Editing a minibinder against bacterial Archease

The starting design is a 64-residue minibinder that meets Archease mainly through its first and third helices.

Target sequence: MKQFEYLDHTADIIVKGSGDTLAEAFAAVGEGMIALMTHDAPVARAKSKAVAVDAIDRESLLVTFLSQLLLVFEVERFVPGEITVEFSSGTSLTAQLVGELFDRDRHGQGIPVKGVSYHLLEIHDATDGHPCWVQVLLDI

Starting design: GPTREAKESYHRLRVQALYAAAMRDRLPNGEERFRRAVRKVRRFGRRHPAFRPLVQKLLAPVLQ

Folding the sequences together gives this model.
């Protein structure tokens, strides 16, 4: 099951996502970032779109994926309320995004995210008794 | 493998290029900003061979 949480940091915010698979953990941290930007406002399941990203390594793949979600949110004005991730390789993925067009009154009450940082980035595969989890520092 | 600095640089240039491509028709001097962003990504690819496949994949659709 996909899950996320916010961790304390100075002026920036750390988002941690977890799941039974690494794909779920990526999806969870992506949903957490969007929820931060919308103040966890409800998102209708009105439209779908897909993204595909490639990176040089696994850590860069997470950063690239989250940055692509930021572009979808900021440039395309689309709010992905539900995200499903499928890895194509160790350094590439596709994501299905279900959501709706951005509405300032409903979705505009969150915290702007300026970027995604490599600092404090962690990616953890599942271990004995513990799910997969990832964390990322967001510049706000 | 690539250094953290190279990864951060590619990431920044990628975001700039995608943003410039999306805003090409919406911003003052959008075409020049886009061409500048593409030139920076191409230069990065020449200096960093490990990233060349990524640069090629990035630029192919935005140069349509």
């Amino acid at each position: 099951m996909k899950q996320f949480e916010y961790l304390d940091h100075t002026a920036d915010i750390i988002v941690k996502g977890s799941g039974d698979t690494l794909a779920e953990a990526f999806a969870a941290v992506g949903e957490g970032m969007i929820a931060l930007m919308t103040h966890d406002a409800p998102v209708a399941r009105a439209k779908s779109k897909a993204v595909a990203v490639d990176a040089i390594d696994r850590e860069s793949l997470l950063v690239t994926f989250l940055s692509q979600l930021l572009l979808v949110f900021e440039v395309e004005r689309f709010v992905p309320g539900e995200i499903t991730v499928e890895f194509s390789s160790g350094t590439s993925l596709t994501a299905q995004l279900v959501g709706e067009l951005f509405d300032r009154d409903r979705h505009g009450q969150g915290i702007p995210v300026k970027g995604v940082s490599y600092h404090l980035l962690e990616i953890h595969d599942a271990t004995d008794g513990h799910p997969c989890w990832v964390q990322v520092l967001l510049d706000i | 493998g690539p250094t953290r600095e190279a990864k951060e640089s590619y990431h920044r240039l990628r975001v700039q290029a995608l943003y410039a491509a999306a805003m090409r028709d919406r911003l003052p001097n959008g075409e020049e900003r886009f061409r500048r962003a593409v030139r920076k990504v191409r230069r990065f690819g020449r200096r960093h061979p490990a990233f060349r496949p990524l640069v090629q994949k990035l630029l192919a659709p935005v140069l349509q």

The binder's first helix runs from the target's Tyr118 loop along a target helix spanning Val63 to Val75. Its third helix and Pro2 gather around the target's Asp54, Ala55 and Ile56. All structures here, and all gains, losses and ties, are computed rather than measured. Each trial makes one edit to the template, the best design up to that point. Edited residues are the binder's, and their partners are the target's.

Q: Pro2, in the binder's opening loop, rests against Ile56. How is Pro2→Met predicted to fare against the template?

A: Far worse. The variant cannot be placed reliably on the target. Methionine is nonpolar too, so the loss may reflect proline's shape or rigidity.

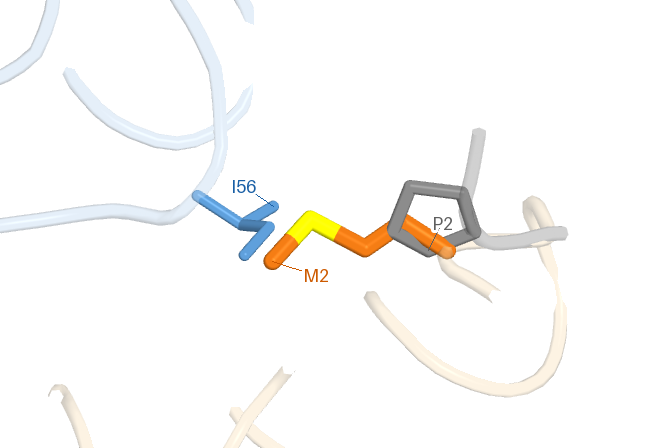
Pro2→Met overlaid on the template's pose near Ile56, with the old side chain gray, the new one orange and target residues blue. Each close-up shows one of several predicted models, with close polar atoms joined by dashes; a bond that most other predictions lack is treated as absent in the text.

Q: Would Pro2→Gly, at the same Ile56 contact, tighten or loosen the predicted grip?

A: Loosen it greatly, leaving the pose uncertain. Glycine and methionine both free the backbone, suggesting that proline's ring steadies this contact.

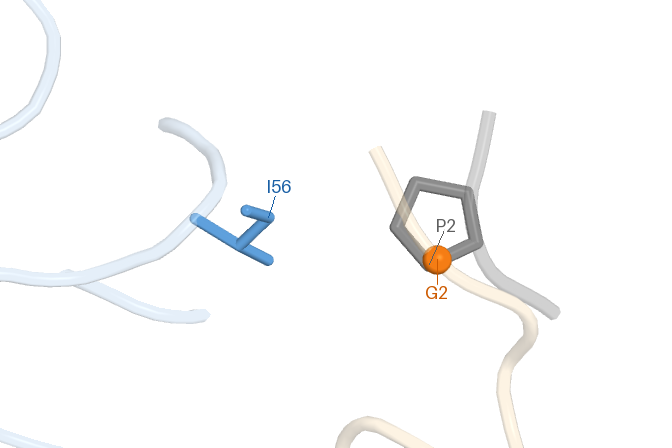
Pro2→Gly beside the target's Ile56.

Q: Phe51, in the third helix, also leans on Ile56. True or false: Phe51→Tyr changes predicted binding very little.

A: False; it improves, and Tyr51 joins the template. The ring still meets Ile56. The added hydroxyl may suit a partly exposed site, but no new contact explains the gain.

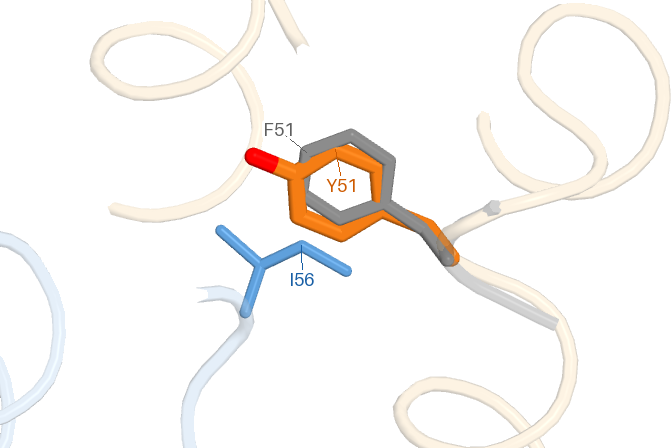
Phe51→Tyr beside the target's Ile56.

Q: Leu54, in the third helix, lies against Asp54, Ala55 and Ile56. Is Leu54→Asn predicted to be stronger, weaker or unchanged?

A: Much weaker, with no dependable pose. Asparagine is close in size but polar, and probably covers the nonpolar Ala55 and Ile56 poorly.

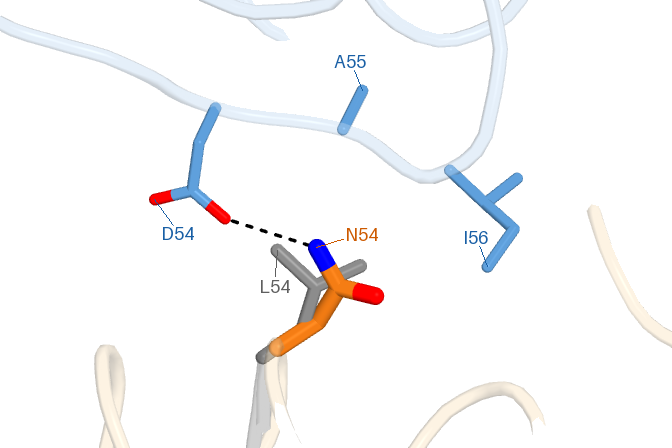
Leu54→Asn with the target's Asp54, Ala55 and Ile56.

Q: Lys7, in the first helix, touches Ile56 and Tyr118 and forms salt bridges with Asp57 and Glu59. How does Lys7→Leu compare in predicted binding?

A: It fares far worse, and its placement becomes doubtful. Leucine offers nonpolar surface but cannot pair with the acids, a likely cause of the loss.

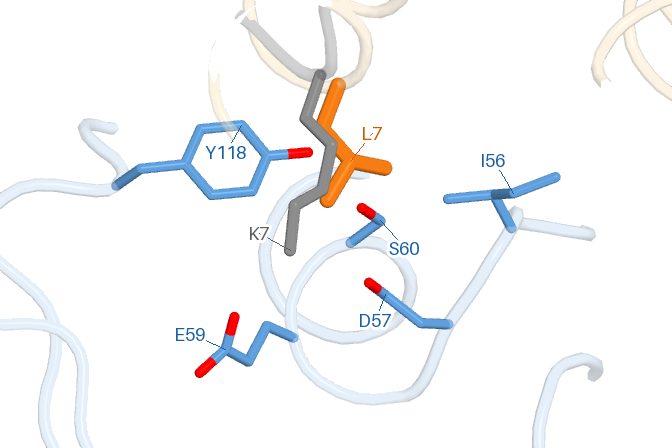
Lys7→Leu overlaid on the template's pose near Ile56, Asp57, Glu59 and Tyr118.

Q: Arg4, early in the first helix, lies against Tyr118. Is Arg4→Lys expected to tighten or loosen the grip?

A: Loosen it. Lysine only grazes Tyr118 and His119. The charge is unchanged, so arginine's broad, flat tip probably makes the better partner for the ring.

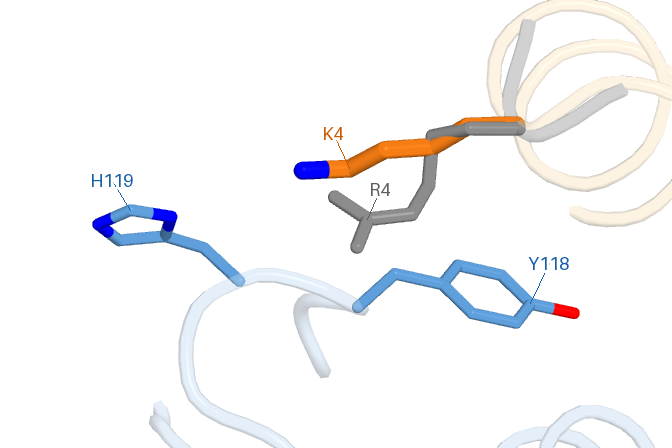
Arg4→Lys with the target's Tyr118 and His119.

Q: His11, in the first helix, touches Val63 and hydrogen-bonds to Ser67. True or false: His11→Asn has little effect on predicted binding.

A: False; it improves greatly, and Asn11 is carried forward. Asparagine keeps both interactions, while the binder's Val15 now reaches Leu71. The smaller side chain may let the helices settle together more comfortably.

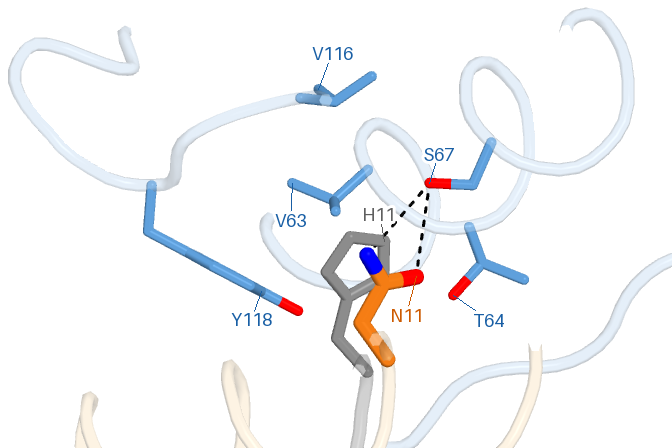
His11→Asn among the target's Val63, Thr64, Ser67, Val116 and Tyr118.

Q: Arg26, farther along the first helix, just brushes Val75. Does Arg26→Leu belong under stronger, weaker or unchanged predicted binding?

A: Weaker, by a wide margin. Leucine makes no lasting contact with the target, and losing so faint a touch hardly explains the drop.

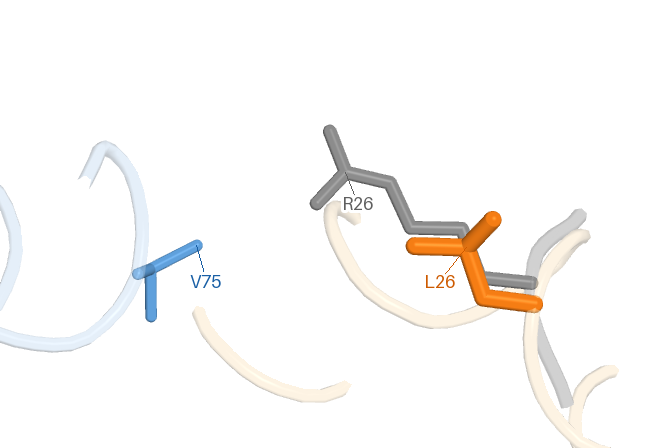
Arg26→Leu with the target's Val75.

Q: Lys57, in the third helix, lies against Asp54 and forms a salt bridge with it. How is Lys57→Ala expected to fare?

A: Far worse, with no trustworthy pose. Alanine has neither the reach nor the charge to engage Asp54, so this pairing likely helps anchor the helix.

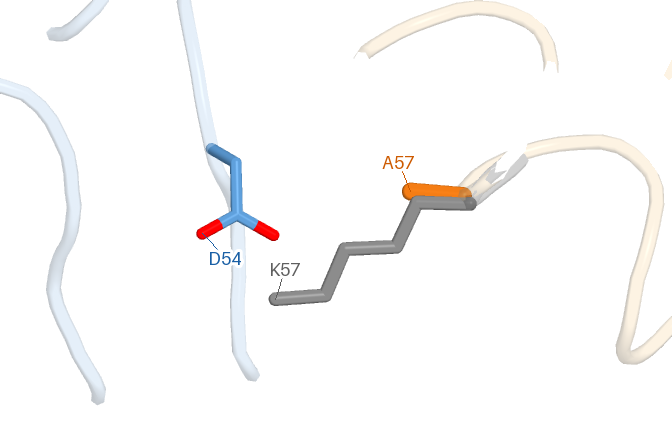
Lys57→Ala overlaid on the template's pose near Asp54.

Q: Would Arg26→Phe, replacing that faint touch on Val75, tighten or loosen the modelled grip?

A: Loosen it sharply. The variant finds no convincing position on the target. As with leucine, a hydrophobic side chain seems ill suited to this peripheral site.

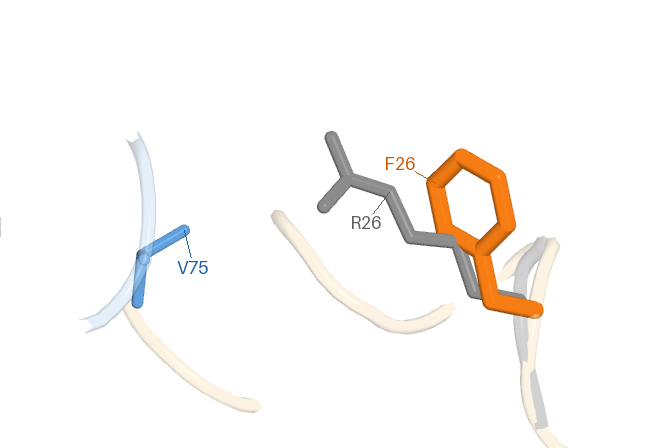
Arg26→Phe overlaid on the template's pose near Val75.

Q: Lys57→Glu reverses the charge that pairs with Asp54. True or false: predicted binding changes very little.

A: False; it deteriorates badly, and the pose is unresolved. Glutamate would face another acid. Together with the alanine result, this points to a need for positive charge.

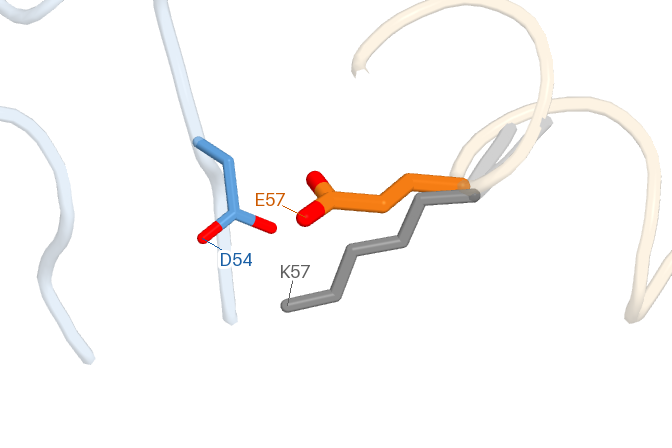
Lys57→Glu overlaid on the template's pose near Asp54.

Q: Lys7 bridges to Asp57 and Glu59 and touches Tyr118. Is Lys7→Arg a stronger, weaker or unchanged binder in the prediction?

A: A much weaker one. Arginine keeps Asp57 and Tyr118 but loses Glu59, and the binder's Arg4 loses its contact with Tyr118. Charge alone seems insufficient, and the bulkier tip may crowd its neighbors.

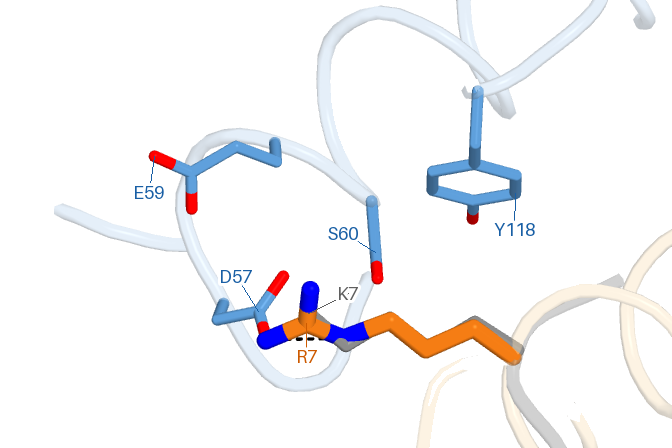
Lys7→Arg with the target's Asp57, Glu59, Ser60 and Tyr118.

Q: Leu18, in the first helix, sits against Leu71. How does Leu18→Gly fare in the prediction?

A: Worse. Glycine scarcely reaches Leu71. The edit probably costs both hydrophobic contact and helix stability.

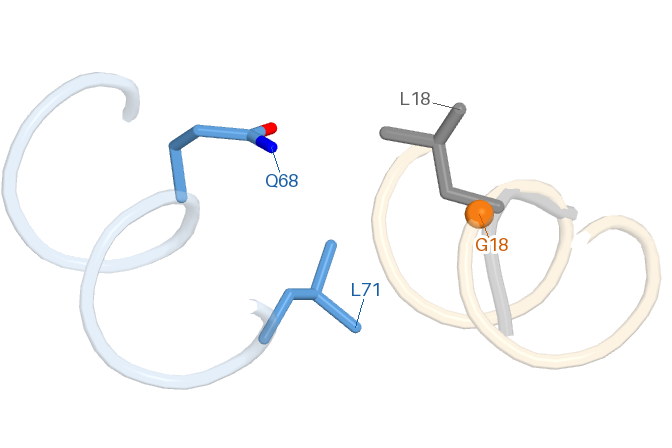
Leu18→Gly with the target's Gln68 and Leu71.

Q: Glu8, in the first helix, rests on Tyr118. Should Glu8→Arg tighten or loosen the predicted grip?

A: Loosen it severely, leaving no reliable pose. Another positive charge beside the binder's Arg4 and Lys7 may unsettle their arrangement around Tyr118.

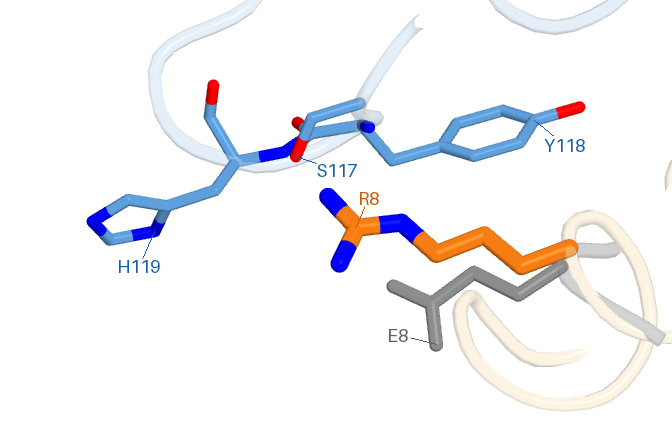
Glu8→Arg overlaid on the template's pose near Ser117, Tyr118 and His119.

Q: Glu8→Phe puts a ring at that same Tyr118 contact. True or false: predicted binding hardly changes.

A: False; it declines, though less than with arginine. Phenylalanine still touches Tyr118, while the binder's Arg4 gains a salt bridge to Glu59 and Lys7 gains packing against Asp57. These additions do not explain a loss, but both replacements remove an acid that may balance the binder's nearby positive charges.

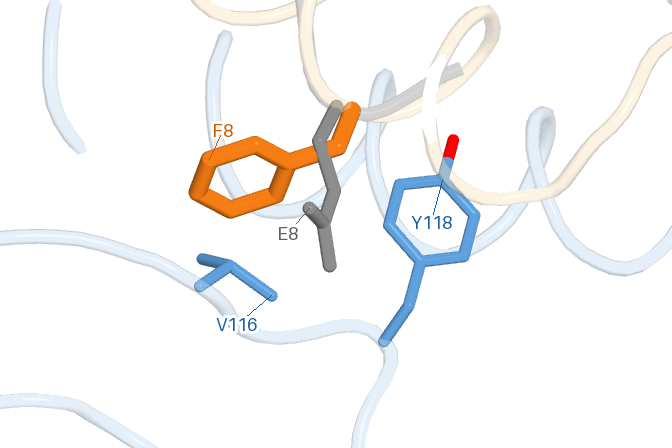
Glu8→Phe with the target's Val116 and Tyr118.

Q: Tyr51 holds its ring against Ile56. Would you sort Tyr51→Asn as stronger, weaker or unchanged in predicted binding?

A: Far weaker, and its position is uncertain. Phenylalanine and tyrosine both support the contact, so a broad ring appears to matter more than a polar group.

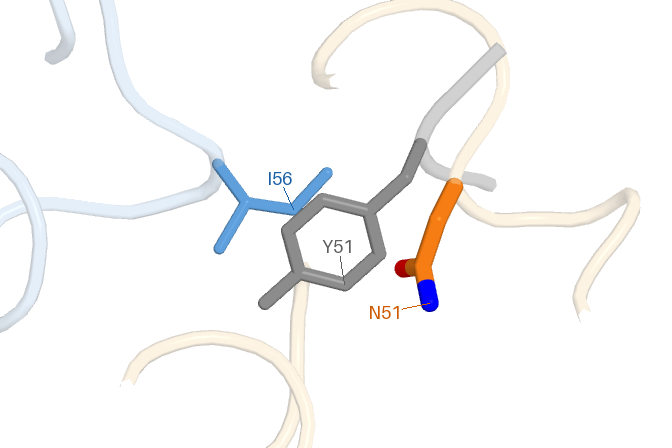
Tyr51→Asn overlaid on the template's pose near Ile56.

Q: Arg26 makes only glancing contact with Val75. How is Arg26→Glu predicted to compare with the template?

A: It fares far better, and Glu26 enters the template. Glutamate has no persistent target contact, and the binder's Val15 loses its contact with Leu71, so the interface does not explain the gain. An acid may stabilize this arginine-rich binder in a way that leucine and phenylalanine cannot.

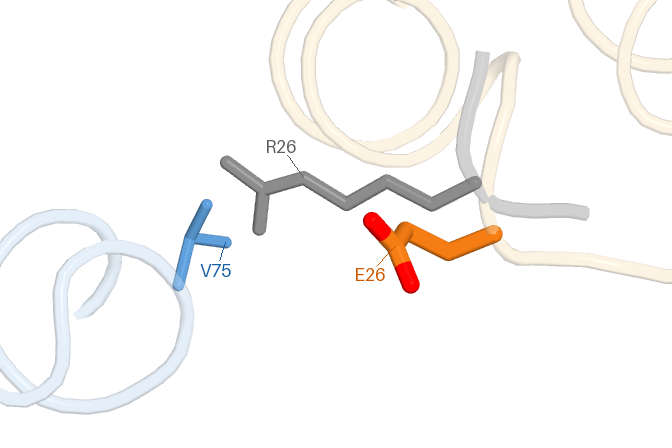
Arg26→Glu with the target's Val75.

Q: Tyr19, in the first helix, lies against Val75. Would Tyr19→Val tighten or loosen the predicted grip?

A: Neither, likely, and the template keeps Tyr19. Valine only skims Leu71 and Val75, suggesting that the ring contributes little at this edge.

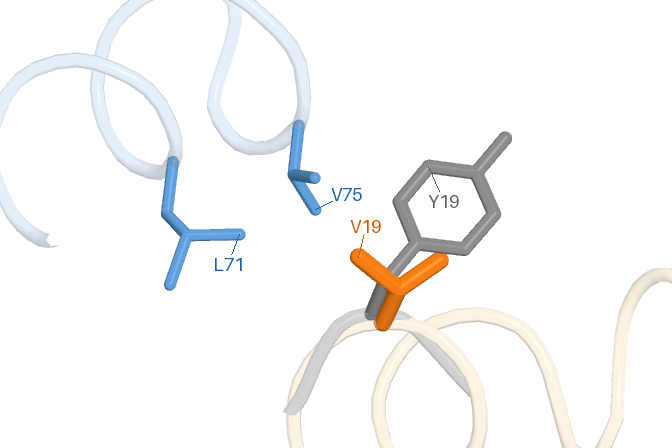
Tyr19→Val with the target's Leu71 and Val75.

The best design overall carries Phe51→Tyr, His11→Asn and Arg26→Glu. It is predicted to bind far better than the starting design, with a confidently modelled interface.

Final design: GPTREAKESYNRLRVQALYAAAMRDELPNGEERFRRAVRKVRRFGRRHPAYRPLVQKLLAPVLQ

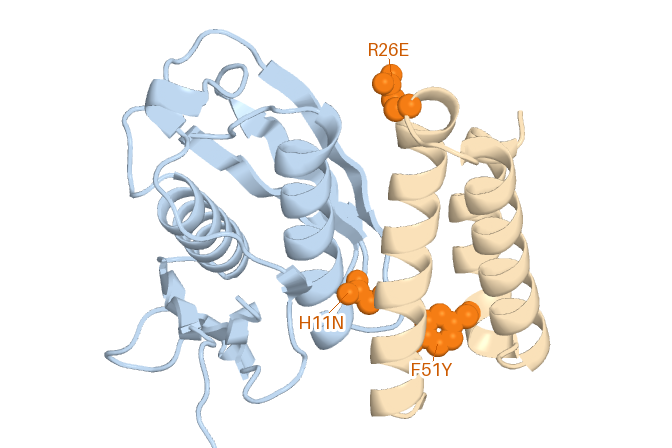
The whole final complex, with the target pale blue, the binder pale orange and side chains that differ from the start as orange spheres.

The predictions favor a binder that surrounds the target's Ile56 with a rigid Pro2, an aromatic ring at position 51, preferably tyrosine, and a nonpolar Leu54. They favor lysines at binder positions 7 and 57, facing the target's Asp57 and Asp54, and Arg4 and Glu8 against its Tyr118.

Along the target's helix, they favor a compact, polar Asn11 bonding to Ser67 and a hydrophobic Leu18 against Leu71. The binder's Arg14 touches Thr64 and bonds to Gln68, but is untested. Position 19 tolerates valine, and position 26 does best with glutamate despite making no stable contact.

The predictions argue against a flexible residue at position 2, asparagine at 51 or 54, removing either lysine's charge, replacing the acid at 8 with arginine or phenylalanine, and hydrophobic residues at 26. Even swaps between lysine and arginine are disfavored at positions 4 and 7, where shape appears to matter along with charge.